A minibinder for a Pedobacter helix-turn-helix protein

The target is an HTH cro/C1-type domain-containing protein from Pedobacter.

Target sequence: MSKNKILTELSPEEIANAYVLPTSLTNDEQKSANQELASARSKRRNEMSDGKRLYNSLMLLKARLEDYVNSSIYKADFTFGYFLQEYLQLQNKKQKEFAKEINVNASVLNQYIHEHRVPNENIFIRFEIHSGEHIKAVDLLRLVDKEKEYQISHDLDLRKREAQNVSKKLEFAF

Starting binder: SIEQVAIVLLQEAVKLVITMAKLKESGTLSNEERMKIELAFQETEEEIDDLLAESPGNEIAQEIKRKLDELKVILERI

The predicted pose of the binder on its target:
């Protein structure tokens, strides 16, 4: 059996394990090398441009939103306000500054963040434009709709209240 | 030493590939987690490139860089 055939049938994990070198470092050498690398990484991260940090953080937030809205899972903490606050935090931007930048009253923006008011397409589009078209308006819509779908399906108090407004239920004689 | 740090960088690259492969196999590899691993691998690549810039003739670092390039291809295919 050729070595090439065996290697092409291996999983990525099995192939990666073939790259593990026999340990040639003592424990002290391993510790010293790890400390040296940690120092070099701290220096590199401190020297990374603000633009690259912002881009990397924005792409991670974009991925988190997309993963969530494309999943069937509901997470109560993943509100519109959560993603907006994360978006502001990666920029060191305050809510009042963002409200001004997208031409929204600061008190109204606060109501969106705290779920006292549901944003609609104009706010989603302004958010997308502000993000440089990275955070998509349709994903923000899906985010808000995901919460609404959960409430319809699971809010028993709402269902009880609305049942009081239904005087007749369809009945079927089979 | 440069060689010792290069060896640690290879160890890290292997762990990153194994981590992504395990997450994919278990069905728990999100796009966010994939991106975190890819960024970590990119940082590893930048560190080996810095070592080679400091010591371009270092044969151990050159070999480890070649292994990282091969591991990058494997990572991209997961």
């Amino acid at each position: 059996m050729s070595k090439n055939k065996i290697l092409t049938e291996l999983s990525p994990e099995e192939i990666a394990n073939a790259y593990v070198l026999p340990t040639s470092l003592t424990n002290d050498e391993q510790k010293s090398a790890n400390q040296e690398l940690a120092s070099a990484r701290s220096k590199r991260r401190n020297e990374m441009s603000d633009g690259k940090r912002l881009y990397n953080s924005l792409m991670l937030l974009k991925a988190r939103l997309e993963d969530y809205v494309n999943s069937s899972i509901y997470k109560a903490d993943f509100t519109f306000g959560y993603f907006l606050q994360e978006y502001l935090q990666l920029q060191n931007k305050k809510q009042k500054e963002f409200a001004k930048e997208i031409n929204v009253n600061a008190s109204v923006l606060n109501q969106y963040i705290h779920e006292h008011r549901v944003p609609n397409e104009n706010i989603f589009i302004r958010f997308e434009i502000h993000s440089g078209e990275h955070i998509k308006a349709v994903d923000l819509l899906r985010l808000v709709d995901k919460e609404k779908e959960y409430q319809i399906s699971h809010d028993l108090d709402l269902r009880k209240r609305e049942a009081q407004n239904v005087s007749k239920k369809l009945e079927f004689a089979f | 030493s440069i060689e010792q740090v290069a060896i640690v960088l290879l160890q890290e690259a292997v762990k990153l590939v194994i981590t992504m492969a395990k997450l994919k196999e278990s069905g728990t590899l999100s796009n966010e987690e994939r991106m975190k691993i890819e960024l970590a691998f990119q940082e590893t690549e930048e560190e080996i490139d810095d070592l080679l810039a400091e010591s371009p003739g270092n044969e151990i670092a050159q070999e480890i860089k070649r292994k990282l390039d091969e591991l990058k291809v494997i990572l991209e295919r997961i």

All the structures and binding effects here come from calculation rather than from experiment.

We begin with E46Y and E70D in the binder. Glu46, in its second helix, lies against the target's Arg44 and forms a salt bridge with Lys52, while Glu70, in its third, hydrogen-bonds to the target's Tyr19. Computed binding is essentially unchanged, so the starting sequence remains our working design. Tyr46 gives up the salt bridge but stays against Arg44, and Asp70 keeps the hydrogen bond, which suggests that the link to Lys52 is dispensable.

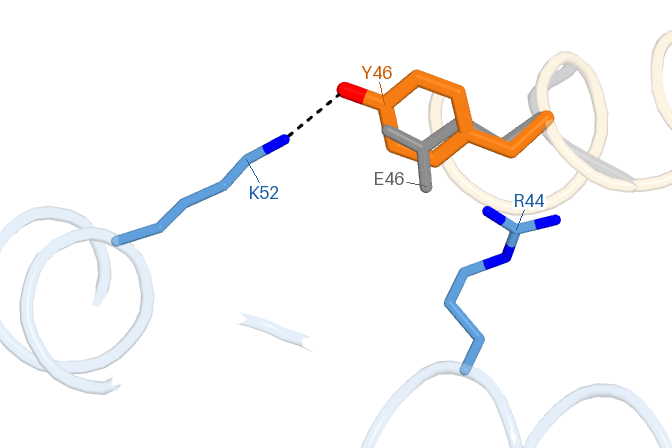
E46Y beside the target's Arg44 and Lys52, with the old side chain in gray, the new one in orange and target residues in blue. The close-ups each come from a single predicted structure, whose polar contacts are dashed; some don't hold up in repeat predictions, and the text doesn't count them.

Next come Q11N and T44V. The binder's Gln11 and Thr44 hydrogen-bond to the target's Gln30 and Arg41, respectively. The calculation has no real preference, and we keep neither mutation. Both bonds disappear, with Asn11 just grazing the target's Val20 and Val44 just grazing Arg41. Exposed hydrogen bonds compete with water, so these may have been worth little.

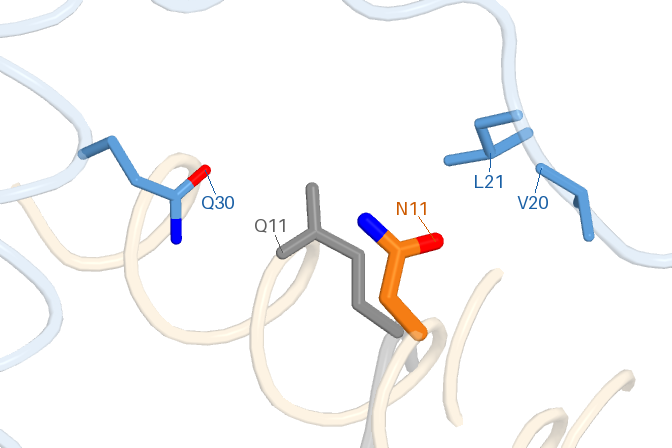
Q11N with the target's Val20, Leu21 and Gln30.

Now we combine I2A, V14I, I18V and K67R. Ile2 has no lasting contact, while Val14, Ile18 and Lys67 touch the target's Ala16, Glu13 and Tyr19, respectively. This mutant ranks level with the working design and is set aside. Ile14 extends to the target's Tyr19 and Val20, Val18 shifts onto Pro12, Ile15 and Ala16, and Arg67 hydrogen-bonds to the backbone of Tyr19 and Val20. The binder's Lys22 loses its salt bridge to Glu13, perhaps offsetting those gains.

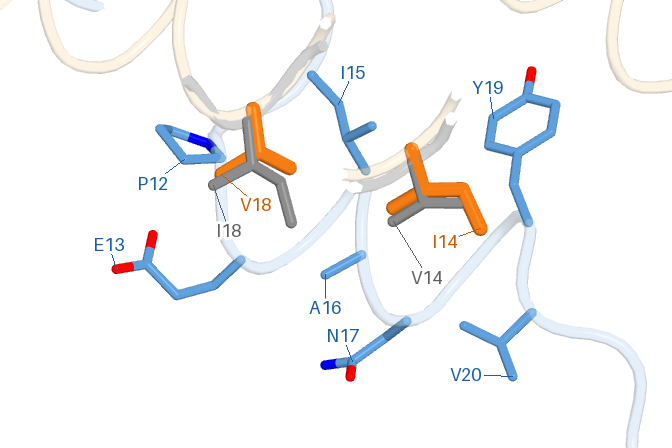
V14I and I18V near the target's Pro12, Glu13, Ile15, Ala16, Tyr19 and Val20.

Consider I7T with E32L. Ile7, in the binder's first helix, rests on the target's Leu25. Glu32, in the second, lies against the target's Ala63 and Arg64, pairing with that arginine but also sitting near the negative Asp67. The pair is predicted to boost binding and becomes the working design. Thr7 still touches Leu25. Leu32 keeps the contacts with Ala63 and Arg64 and a backbone hydrogen bond to Asp67. Escaping the charge repulsion may be worth more than the lost salt bridge, though we cannot separate the two mutations.

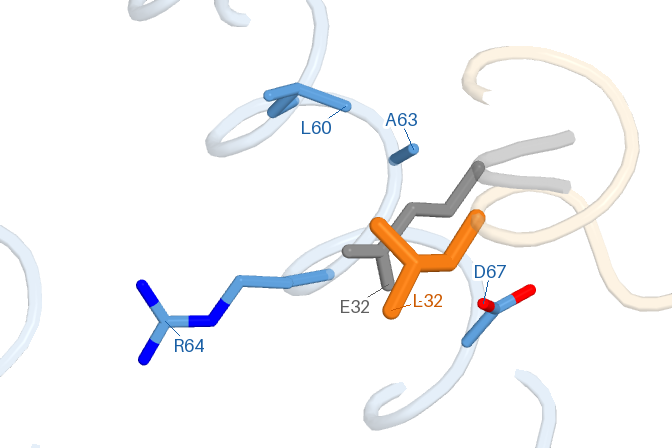
E32L among the target's Leu60, Ala63, Arg64 and Asp67.

On that background we try S1R, L32H, E47Q and E70S. Ser1 only brushes the target's Glu36, Leu32 sits on Ala63 and Arg64, Glu47 forms a salt bridge with Arg44, and Glu70 hydrogen-bonds to Tyr19. Computed binding goes down, and the mutant is dropped. Arg1 gains a salt bridge to the target's Glu36, and His32 adds contact with Leu60. However, Gln47 trades its salt bridge for a hydrogen bond to the target's Arg41, and Ser70 no longer bonds to Tyr19. Those losses, or a more polar residue at binder position 32, could be responsible.

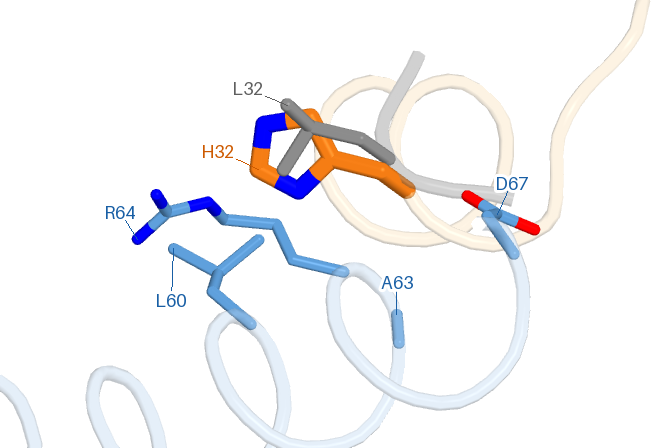
L32H with the target's Leu60, Ala63, Arg64 and Asp67.

Then we have K22S and M35R. The binder's Lys22 pairs with the target's Glu13, and Met35 lies across the target's Met59 and Leu60. Predicted affinity hardly moves, so the working design stands. Ser22 loses the salt bridge, while Arg35 keeps both hydrophobic contacts, probably because arginine's long stem can stand in for methionine.

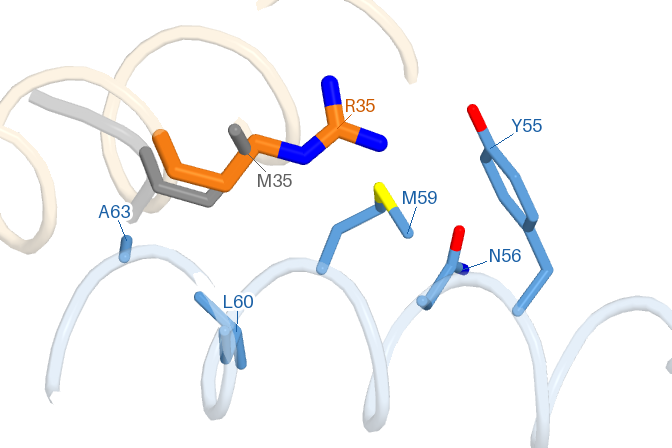
M35R against the target's Tyr55, Asn56, Met59, Leu60 and Ala63.

Take I18M, L39I, E43S and I74V together. Ile18 here touches the target's Ala16, Leu39 meets Asn56 and Leu60, Glu43 pairs with Arg45, and Ile74 covers Pro12 and Ile15. The calculation is indifferent, and none is retained. Met18 and Ile39 preserve their contacts, whereas Ser43 lets go of the target and Val74 only skims its Ile15. The contacts do not explain why these losses cost so little.

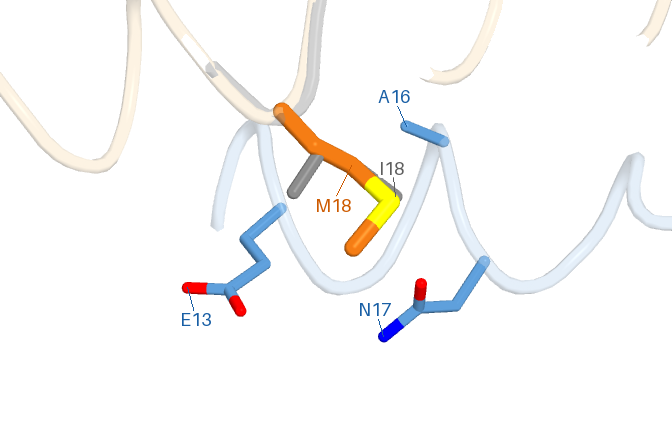
I18M near the target's Glu13, Ala16 and Asn17.

We turn to Q4Y, K22R, E47F and D50Y. Gln4 touches the target's Leu25 and hydrogen-bonds to Glu29, Lys22 pairs with Glu13, and both Glu47 and Asp50 pair with Arg44. The ranking holds steady, and we stay with the working design. Tyr4 and Arg22 reproduce the old interactions. Phe47 settles against the target's Leu37, Ala40 and Arg44, and Tyr50 against Arg44, so aromatic packing may compensate for the missing salt bridges.

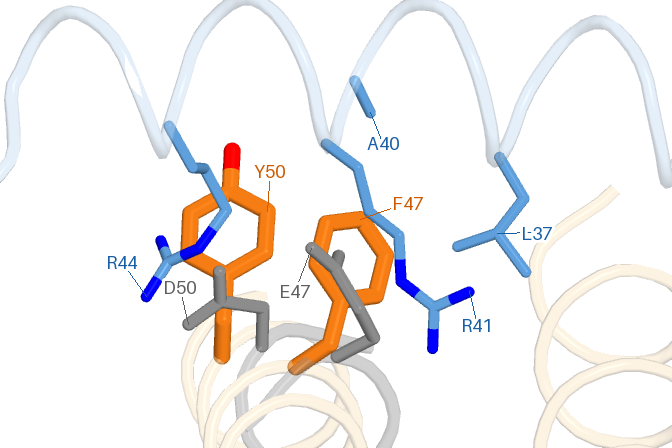
E47F and D50Y beside the target's Leu37, Ala40, Arg41 and Arg44.

Another mutant pairs L10N with K67R. The binder's Leu10 rests on the target's Leu21, and Lys67 on Tyr19. No clear change in affinity is expected, and the pair is not adopted. Asn10 hydrogen-bonds to the target's backbone at Tyr19 and Leu21, and Arg67 does so at Tyr19 and Val20. A loop's exposed backbone suits such polar partners, but the bonds may only repay the cost of shedding water and losing the leucine.

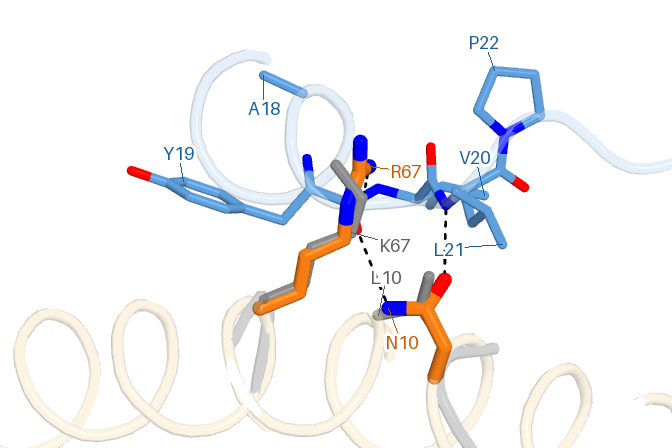
K67R and L10N along the target's Ala18, Tyr19, Val20, Leu21 and Pro22.

Now for E12M and A21D, both in the binder's first helix. Glu12 forms a salt bridge with the target's Arg41, and Ala21 nestles against Pro12 and Glu13. Computed binding stays about where it was, as does the working design. Met12 lies along the target's Leu37 and Arg41, while the binder's Glu47 picks up a salt bridge to Arg41, possibly covering the loss. Asp21 approaches the like charge of the target's Glu13 without an evident net penalty.

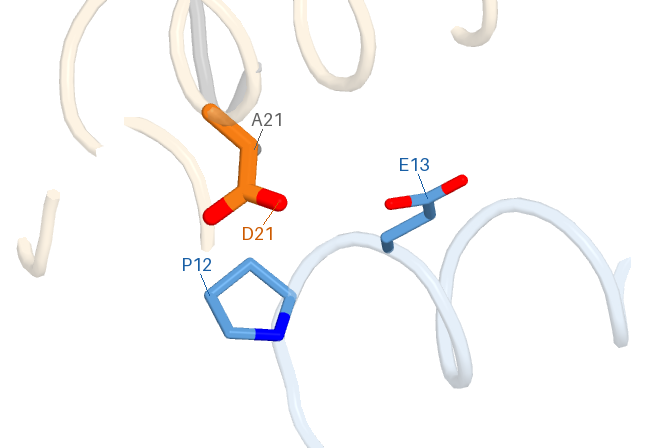
A21D next to the target's Pro12 and Glu13.

Here we combine L10N, N31S, L39Q and E47D. Leu10 sits on the target's Leu21, Asn31 touches Ala63 and hydrogen-bonds to Asp67, Leu39 meets Asn56 and Leu60, and Glu47 pairs with Arg44. This mutant ranks better, and all four mutations enter the working design. Asn10 again bonds to the target's backbone at Tyr19 and Leu21. Ser31 gains a hydrogen bond to the target's Glu66 and keeps a backbone bond to Asp67, while Gln39 makes only glancing contact. The shorter Asp47 pairs with both Arg41 and Arg44 of the target. Since L10N brought no gain alongside K67R, the new bonds at binder positions 31 and 47 are plausible contributors, but neither is tested alone.

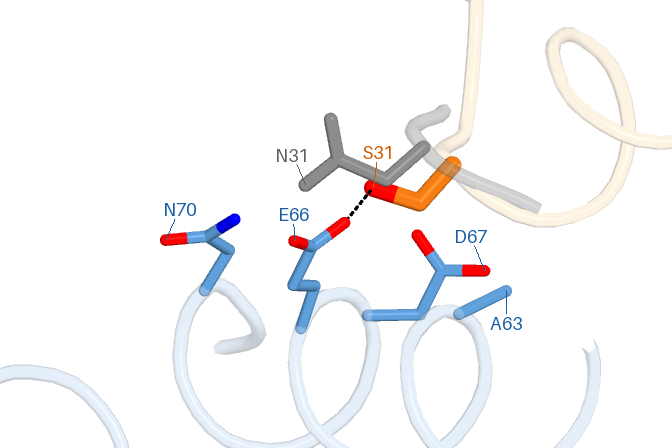
N31S among the target's Ala63, Glu66, Asp67 and Asn70.

From there we revisit V14I and K67R. Val14 now touches the target's Ala16, Tyr19 and Val20, and Lys67 touches Tyr19 and Leu21. The calculation rates the mutant about equally, so we leave it behind. Ile14 finds no new partners. Arg67 bonds to the target's backbone at Tyr19, but Asn10 loses its bond to Leu21, which looks like an even trade.

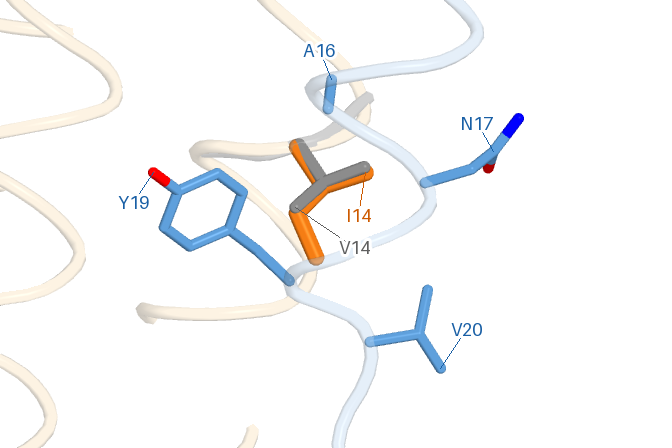
V14I with the target's Ala16, Asn17, Tyr19 and Val20.

Next are L32V, E43V, E46R and I74V. Leu32 rests on the target's Ala63, Glu43 pairs with Arg41 and Arg45, Glu46 pairs with Arg44, and Ile74 covers Pro12, Ile15 and Tyr19. The combination is expected to reduce affinity and is discarded. Val32 actually touches more of the target, but Val43 forfeits its salt bridges, Val74 reaches only Pro12, and Arg46 brings a positive charge up to the target's Arg44. Earlier mutants tolerated I74V and uncharged residues at binder positions 43 and 46, so the charge reversal is a reasonable suspect, although the losses may simply add up.

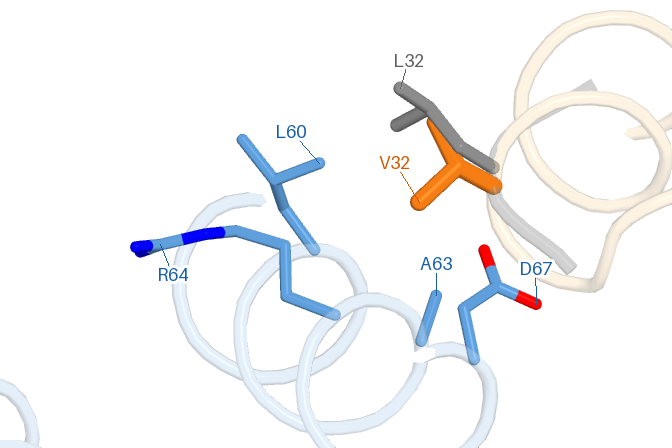
L32V beside the target's Leu60, Ala63, Arg64 and Asp67.

We then try Q4E with I18V. Gln4 lies on the target's Leu25 and hydrogen-bonds to Glu29, while Ile18 touches Glu13. Predicted binding is much the same, and the working design carries on. Glu4 loses the hydrogen bond and faces the like charge of the target's Glu29. Val18 moves onto the target's Pro12 and Ile15, a hydrophobic match that may balance this.

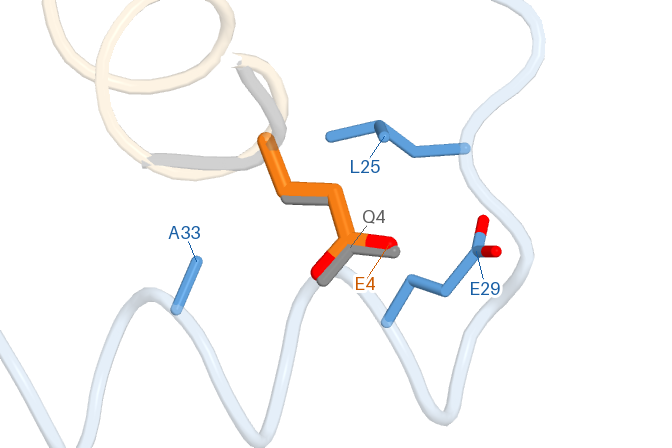
Q4E near the target's Leu25, Glu29 and Ala33.

Now take V14I with S30T. Val14 contacts the target's Ala16, Tyr19 and Val20, and Ser30, in a binder loop, just reaches the target's Asp67. The mutant is neither favored nor disfavored by the calculation, and we do not keep it. Both new residues have the same neighbors as the old, and Asn10 again loses its bond to the target's Leu21. The added methyl groups seem to offer little.

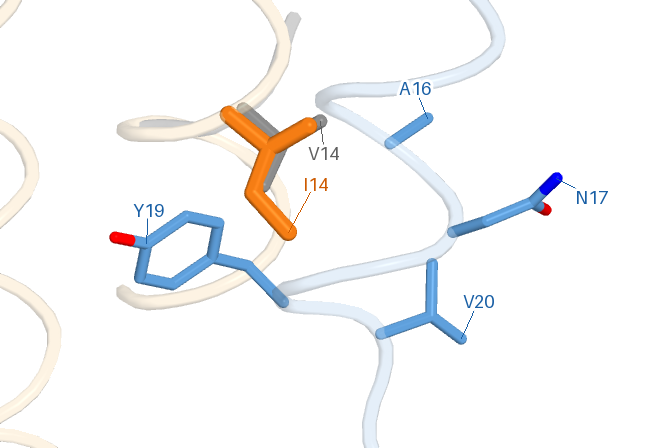
V14I against the target's Ala16, Asn17, Tyr19 and Val20.

The best design overall therefore carries I7T, L10N, N31S, E32L, L39Q and E47D. It ranks far better than the starting binder, and its interface is predicted with confidence.

Final binder: SIEQVATVLNQEAVKLVITMAKLKESGTLSSLERMKIEQAFQETEEDIDDLLAESPGNEIAQEIKRKLDELKVILERI

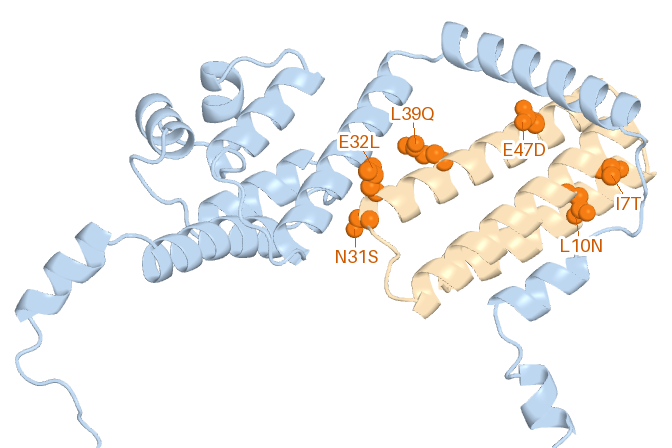
The whole final complex, with the target in pale blue, the binder in pale orange and the side chains that differ from the start as orange spheres.

So what does this target want? The predictions favor hydrophobic cover on two patches. Binder Val5, Val8 and Leu9 gather around the target's Ala33 and Leu37, while Val14, Val17, Leu71, Ile74 and Ile78 cover the stretch from its Pro12 to Val20. Beside that stretch, Asn10 satisfies the target's backbone and Glu70 bonds to its Tyr19. The target's Arg41, Arg44 and Arg45 are met by acids at binder positions 12, 43, 46, 47 and 50. Several can be replaced, but the favored design keeps them all, with a short aspartate at 47.

Along the target's helix from Met59 to Asp67, the predictions favor a small hydrogen-bonding residue at binder position 31, leucine at 32 and a long side chain at 35. They argue against a positive charge facing the target's Arg44, an acid at binder position 32, and giving up contacts at the arginines and Tyr19 together. Since every mutation came in company, these preferences are inferences from combinations.